The target is a bacterial DUF5348 domain-containing protein: MADLNMVLKETQKLNGSIRSLLRLSTYDDYDDLSGLHIDYEDGQQLFLQTELREIMEKLSDVTGRIAYLSRPVKETSRLHKNRSGRYETKGGHYYTSGSGIEALIKDDYQEVPYWVWTSVEHDGKGYYLVGHKNIRLDGLTVRVREAV

The starting design is a 94-residue minibinder: SVREILEIMTLEQFREILEGDPDLWRYYESVFDGDVEAFFEKVKNAPPLPPPGDDDGPGGNFRLWLMRKLEAKLRRWMKDYERTPEYRRALRQQ

Predicted starting complex, target first:
């Protein structure tokens, strides 16, 4: 019987193949796949270019997500506002505008708290979570993952 | 260039690109309160993004990751537009 941890592990194994495909397609250098030899007078090759471009774009997004999920969590703690007005973990990790964040949300949407992956922004008056502006950052439980 | 692309693209076409990506849509709705023209102008006038680095996934600089994804979608839109008969006719008339 499969469970979520088994699915995650198999997803992580797939990432090497995804990265190999992206390199083969030249997507990282040419997001329209124009690094490949393409016969632009062949309607089938134009069709494949269009379809594979879409597939490579989605795989590029997927591999970035897999890479992040593969990083171990090094700290789970509650945020506090530091002397500079930024929110900081107990271990000293702090957030600025555009920073990615994983936060444990408790709201009316679900009875059980749930983790979200989003970013921090500043509106001129204070920092907030993108997509969750009503959540107070002070005392919010967050987690930080190891760097590469 | 992104500026040149956005000089051709309509606001509705830009909105359609945002609608196709949940992360871009969430960012746009939260940061710009649904003001598509404000976001369009911000992207159009932004300086070039730095080159990709080793930590360019969403776990690194999340906003930069989003903006690179948006730029890739804009470049794709332009390549498709360059293949249209409308664009080709406009070039001949110049």
């Amino acid at each position: 019987m499969a469970d979520l941890n088994m699915v995650l592990k198999e997803t992580q194994k797939l990432n090497g193949s995804i990265r190999s495909l992206l390199r083969l397609s030249t997507y990282d250098d040419y997001d329209d796949l124009s690094g490949l030899h393409i016969d632009y007078e062949d309607g089938q090759q134009l069709f494949l270019q269009t379809e594979l471009r879409e597939i490579m774009e989605k795989l590029s997004d997927v591999t970035g997500r897999i890479a992040y999920l593969s990083r171990p969590v090094k700290e789970t703690s509650r945020l506090h506002k530091n002397r500079s007005g930024r929110y900081e973990t107990k271990g000293g990790h702090y957030y600025t505008s555009g920073s990615g964040i994983e936060a444990l949300i408790k709201d009316d949407y679900q009875e059980v708290p749930y983790w979200v992956w989003t970013s921090v922004e500043h509106d001129g008056k204070g920092y907030y979570l993108v997509g969750h502006k009503n959540i107070r950052l002070d005392g919010l439980t967050v987690r930080v993952r190891e760097a590469v | 260039s992104v500026r040149e692309i956005l000089e051709i693209m309509t606001l509705e076409q830009f909105r359609e690109i945002l609608e196709g990506d949940p992360d871009l849509w969430r960012y746009y709705e939260s940061v710009f309160d649904g003001d598509v023209e404000a976001f369009f102008e911000k992207v159009k006038n932004a300086p070039p993004l730095p080159p990709p680095g080793d930590d360019d996934g969403p776990g690194g600089n999340f906003r930069l990751w989003l903006m690179r994804k948006l730029e890739a979608k804009l470049r794709r839109w332009m390549k498709d537009y360059e293949r249209t008969p409308e664009y080709r006719r406009a070039l001949r008339q110049q």

The target's site combines a charged helical face (Arg53, Glu54, Glu57, Asp61, Arg65), neighboring acidic loop residues (Asp31, Asp32), and strands carrying Gly98, Gly100, Trp117, Ser119 and Glu121. The binder meets it with helix 3, helix 5 and the loop leading into helix 5. All structures and binding outcomes here are computed, not measured.

Each step makes swaps in the binder and is compared with the parent, the best design so far.

## Step 1: Along helix 5

Is Phe62→Leu + Lys69→Leu + Arg76→Glu + Asp80→Ser beneficial, detrimental or neutral?

Result: Strongly detrimental, by prediction.

The variant has no reliable docked structure. In the parent, Phe62 lies against the target's strands, while Lys69, Arg76 and Asp80 form salt bridges with its helix. Losing the ring and those charge pairings could each hurt, especially with Glu76 facing the target's Glu54 and Glu57.

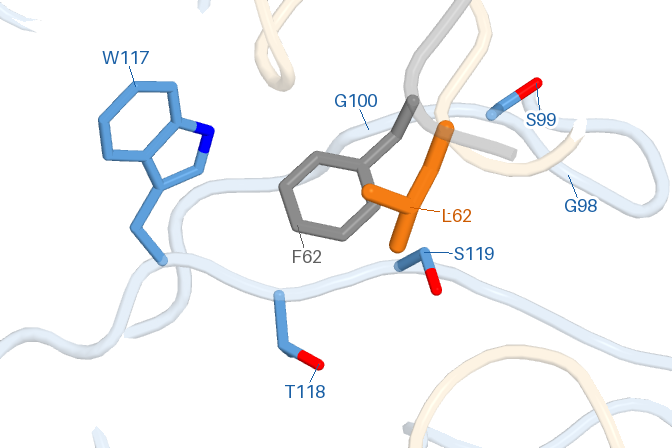
Phe62→Leu, overlaid on the parent's pose near target Gly98, Trp117 and Ser119, with the old side chain gray, the new one orange and target residues blue. Each close-up shows one of several predicted models, with close polar atoms joined by dashes; some don't hold up in repeat predictions, and the text doesn't count them.

## Step 2: Helices 3 and 5

Is binding preserved with Tyr27→Asp + Lys69→Asn?

Result: No, predicted binding is greatly reduced.

No convincing pose emerges. Tyr27 rests against target Glu121, which an aspartate might repel, and neutral asparagine cannot replace Lys69's salt bridge to target Asp61.

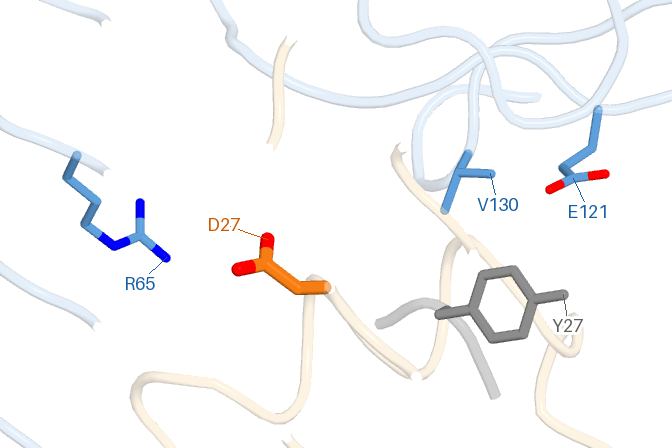
Tyr27→Asp, overlaid on the parent's pose near target Arg65, Glu121 and Val130.

## Step 3: Across the interface

Does Arg26→Pro + Gly59→Ala + Lys79→Arg + Arg83→Met bind more tightly than the parent?

Result: No; binding is predicted to be far weaker.

The complex cannot be modeled with confidence. Proline may distort helix 3, and it forfeits Arg26's hydrogen bond to the target's Trp117 backbone. The other swaps look milder, since position 79 stays positive and Gly59 and Arg83 only graze the target, but none is tested alone.

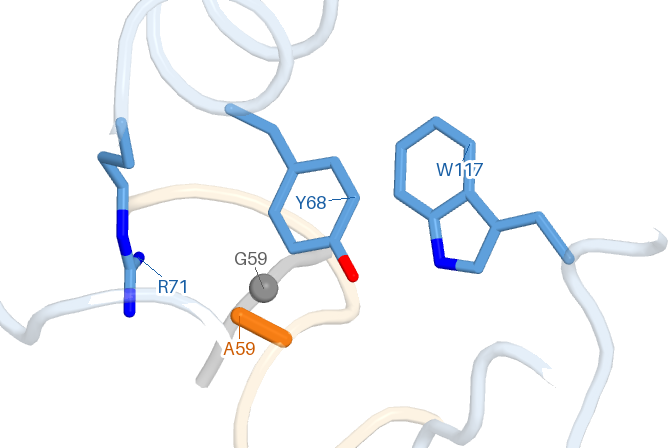
Gly59→Ala near target Tyr68, Arg71 and Trp117.

## Step 4: Positions 61 and 80

Does Asn61→Arg + Asp80→Glu lose or gain affinity?

Result: It loses predicted affinity.

Glu80 keeps the salt bridge to target Arg53, and binder position 61 still just brushes target Gly98. Elsewhere, Phe62 slips off target Thr118 while Pro58 gains a backbone hydrogen bond to target Trp117. These contacts offer no clear explanation.

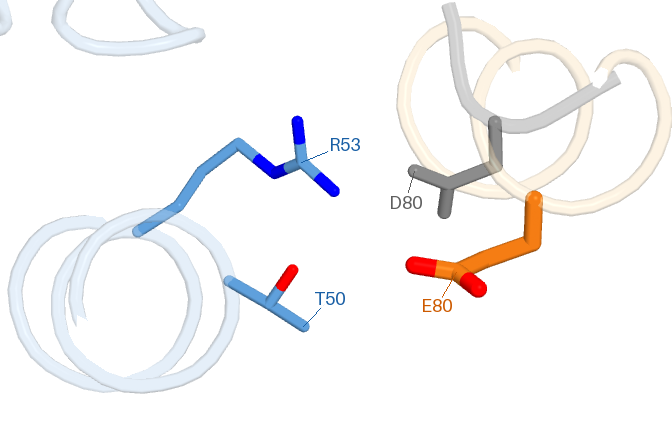
Asp80→Glu near target Thr50 and Arg53.

## Step 5: Position 73

Weaker or stronger: the binder with Lys73→Arg?

Result: Stronger in the model, and this becomes the parent.

Arginine keeps lysine's salt bridge to target Glu57 and also packs against that residue, while binder Ala72 settles onto target Asp31. Arginine's broad, flat tip probably fits the acidic patch better, despite the nearby positive charge of target Lys58.

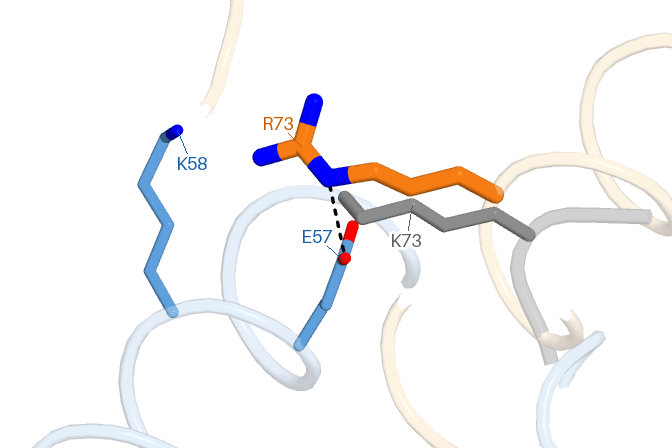
Lys73→Arg near target Glu57 and Lys58.

## Step 6: Positions 59 and 72

Is Gly59→Ser + Ala72→Leu beneficial, detrimental or neutral?

Result: Predicted to be detrimental.

Ser59 adds packing with target Tyr68 and a hydrogen bond to target Arg71, and Leu72 still touches target Asp31. However, binder Arg83 loses its hydrogen bond to target Gln49. The loop may need glycine's flexibility, or leucine may sit poorly beside an acid.

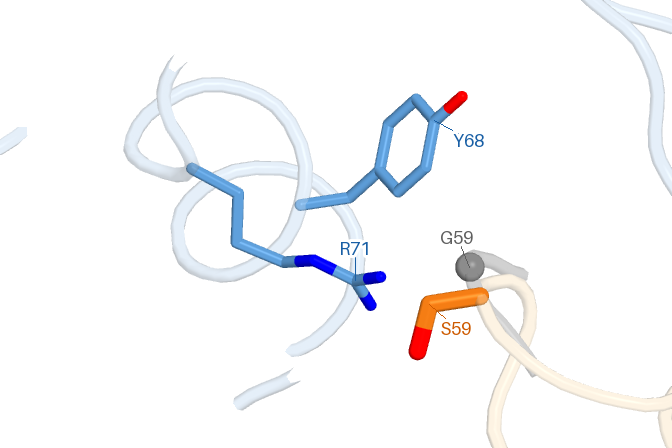
Gly59→Ser near target Tyr68 and Arg71.

## Step 7: The loop

Does binding survive Asp55→Asn + Pro58→Val?

Result: It is reduced, according to the prediction.

Val58 covers target Gly64 and Trp117 as proline does, but Asn55 gives up a faint contact with target Arg71. Binder Arg26 and Tyr27 also lose packing, hinting that changes in the loop shift how helix 3 sits.

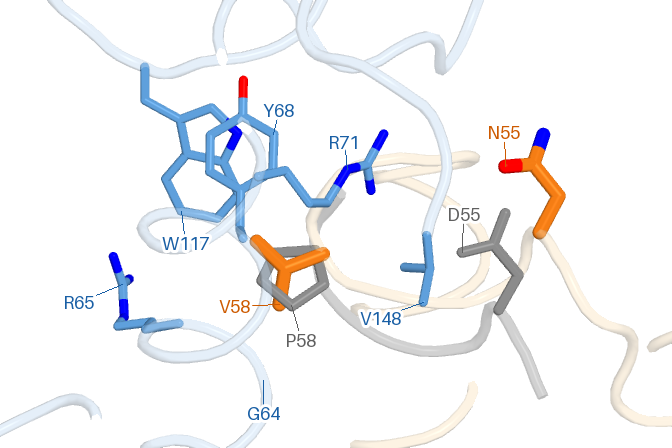
Asp55→Asn + Pro58→Val near target Gly64, Arg71 and Trp117.

## Step 8: Position 63

Does Arg63→Gly bind more tightly than the parent?

Result: No; modeled binding is much weaker.

This swap alone leaves no dependable pose. Arg63, early in helix 5, packs against target Ser97 and Gly98, pairs its backbone with Gly98 and forms a salt bridge with target Glu121. Glycine removes the side chain, likely an anchor, and may loosen the helix too.

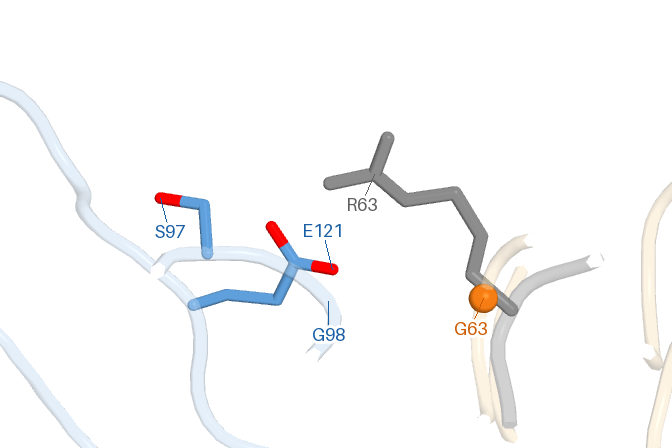
Arg63→Gly near target Ser97, Gly98 and Glu121.

## Step 9: Positions 63 and 83

Is affinity lost or gained with Arg63→Leu + Arg83→Tyr?

Result: Much of the predicted affinity is lost.

Again the docking is uncertain. Leucine offers bulk and suits a helix but has no charge for target Glu121, so position 63 may need arginine's chemistry. Replacing Arg83, which hydrogen-bonds to target Gln49 and Thr50, could also contribute.

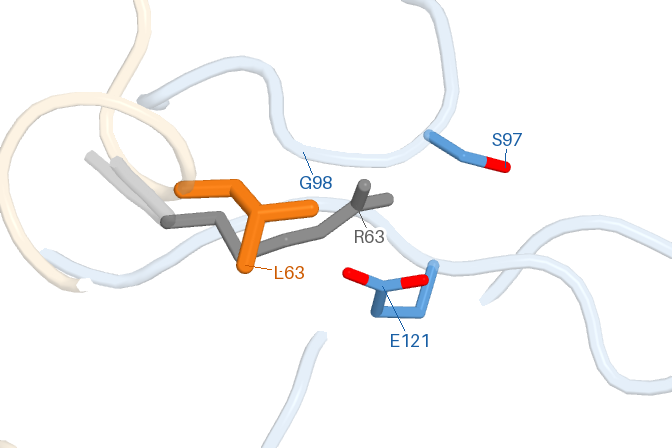
Arg63→Leu near target Ser97, Gly98 and Glu121.

## Step 10: Positions 73 and 80

Weaker or stronger: the binder with Arg73→Lys + Asp80→Gly?

Result: Weaker, as computed.

Lys73 still pairs with target Glu57, but this undoes the favorable swap of step 5, and Ala72 leaves target Asp31. Gly80 also abandons the salt bridge to target Arg53 and may destabilize helix 5.

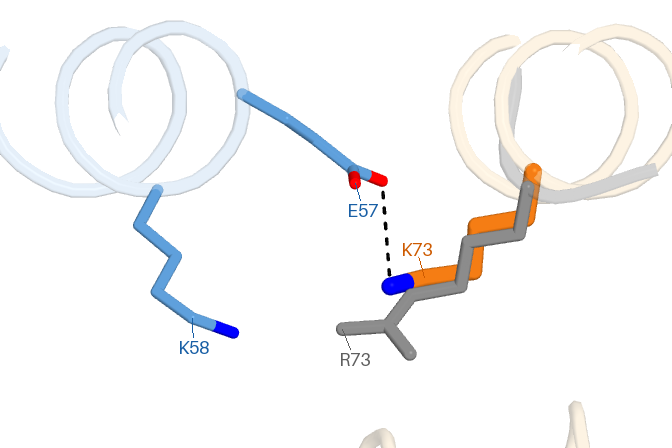
Arg73→Lys near target Glu57 and Lys58.

## Step 11: Loop and helices

Is Glu37→Arg + Pro58→Phe + Phe62→Trp + Arg88→Lys beneficial, detrimental or neutral?

Result: Predicted to be beneficial, and all four swaps carry forward.

Phe58 extends proline's footprint from target Gly64 and Trp117 to Asp61, Arg65 and Tyr68. Trp62 keeps phenylalanine's contacts, and binder Gly60 gains a backbone hydrogen bond with target Gly100, although Arg26 loses its grip on the strands. Positions 37 and 88 make no lasting target contact, so the larger rings are the likeliest cause. Target glycines, lacking side chains, leave room for such rings to lie close.

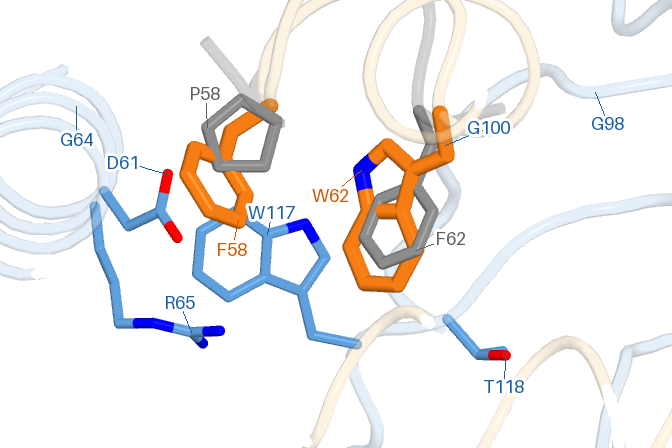
Pro58→Phe + Phe62→Trp near target Gly64, Arg65, Gly98 and Trp117.

## Step 12: Positions 65 and 74

Is binding preserved with Trp65→His + Leu74→Ile?

Result: Preserved and improved in the prediction, giving a new parent.

Where tryptophan only leans on target Asp61, histidine hydrogen-bonds to it, plausibly a better match for a carboxylate. Phe58 gains a backbone hydrogen bond to target Trp117, though Trp62 loses some packing. Position 74 stays off the interface, but an indirect effect remains possible.

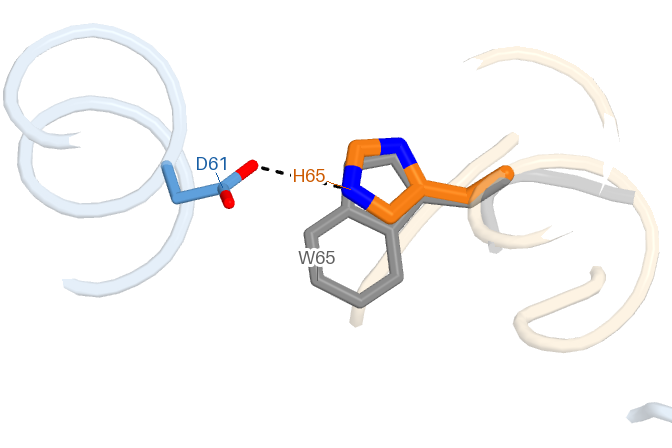
Trp65→His near target Asp61.

## Step 13: Positions 58 and 62

Does Phe58→Pro + Trp62→Phe bind more tightly than the parent?

Result: No; binding is expected to be far weaker.

Pro58 merely skims target Gly64 and Trp117, losing the packing on Arg65 and Tyr68 and the backbone hydrogen bond. Phe62 stays paired with target Gly98 but no longer packs against Trp117. This reversal supports the view that the two larger rings drive the gain in step 11.

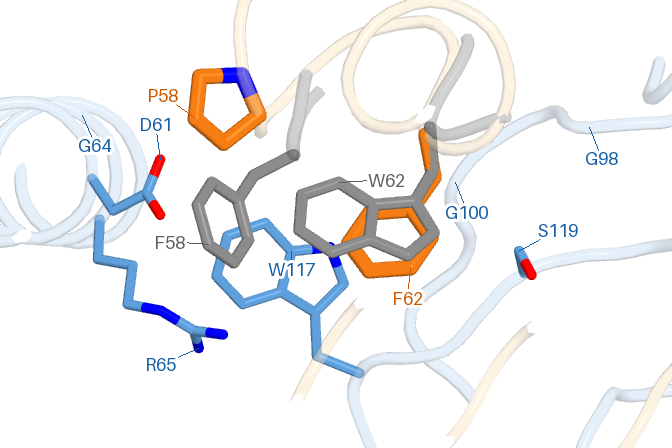
Phe58→Pro + Trp62→Phe near target Gly64, Arg65, Trp117 and Ser119.

## Step 14: Positions 62 and 83

Does Trp62→Phe + Arg83→Phe lose or gain affinity?

Result: It loses affinity in the model.

Phe62 holds target Gly98 and Trp117 but lets go of Ser119, while Phe83 rests on target Tyr40 as arginine does. The drop is smaller than in step 13, suggesting that Phe58 matters, though the change at 83 clouds the comparison.

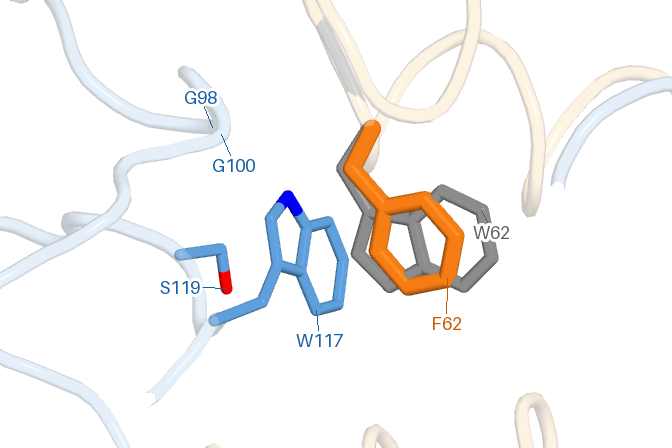
Trp62→Phe near target Gly98, Trp117 and Ser119.

## Step 15: Positions 61 and 72

Weaker or stronger: the binder with Asn61→Leu + Ala72→Gly?

Result: Predicted to be weaker.

Binder Asn61 hydrogen-bonds to the target's Ser97 backbone and packs against Gly98. Leucine's side chain cannot make that bond and only brushes the segment. Gly72 remains in light contact with target Asp31 but may soften helix 5.

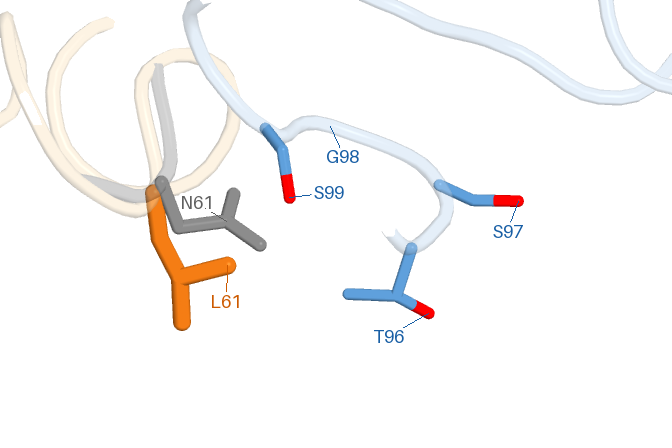
Asn61→Leu near target Thr96, Ser97, Gly98 and Ser99.

## What this target wants

The best design comes from step 12 and is predicted to bind far better than the start, with a confidently modeled interface. It carries Glu37→Arg + Pro58→Phe + Phe62→Trp + Trp65→His + Lys73→Arg + Leu74→Ile + Arg88→Lys.

Its sequence is: SVREILEIMTLEQFREILEGDPDLWRYYESVFDGDVRAFFEKVKNAPPLPPPGDDDGFGGNWRLHLMRKLEARIRRWMKDYERTPEYKRALRQQ

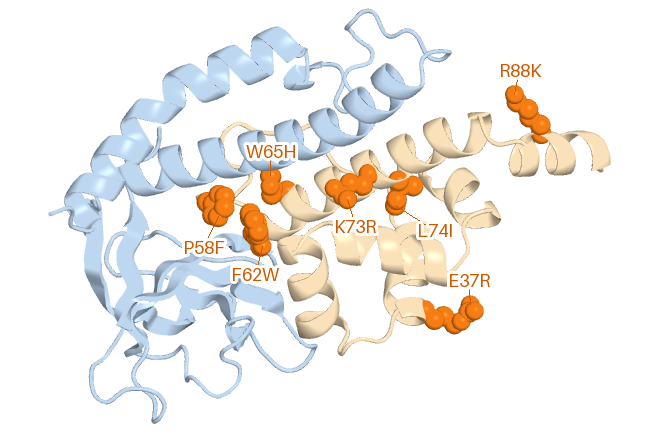
The final complex, with the target pale blue, the binder pale orange and side chains that differ from the start as orange spheres.

The predictions favor large aromatics at binder positions 58 and 62, around target Trp117, and backbone hydrogen bonds from binder residues 60, 62 and 63 to target Gly100 and Gly98. Polar side chains appear to suit binder positions 61 and 65: asparagine for the target's Ser97 backbone and histidine for its Asp61.

They also favor matched charges along helix 5. The single-swap evidence supports Arg63 facing target Glu121 and Arg73 facing target Glu54 and Glu57. Binder Lys69, Arg76 and Lys79 meet further target acids, and binder Asp80 meets target Arg53.

Avoid stripping Arg63's side chain. On evidence from combined swaps only, also avoid shrinking the two rings, removing or reversing paired charges, replacing Gly59, and putting proline or glycine into the contacting helices.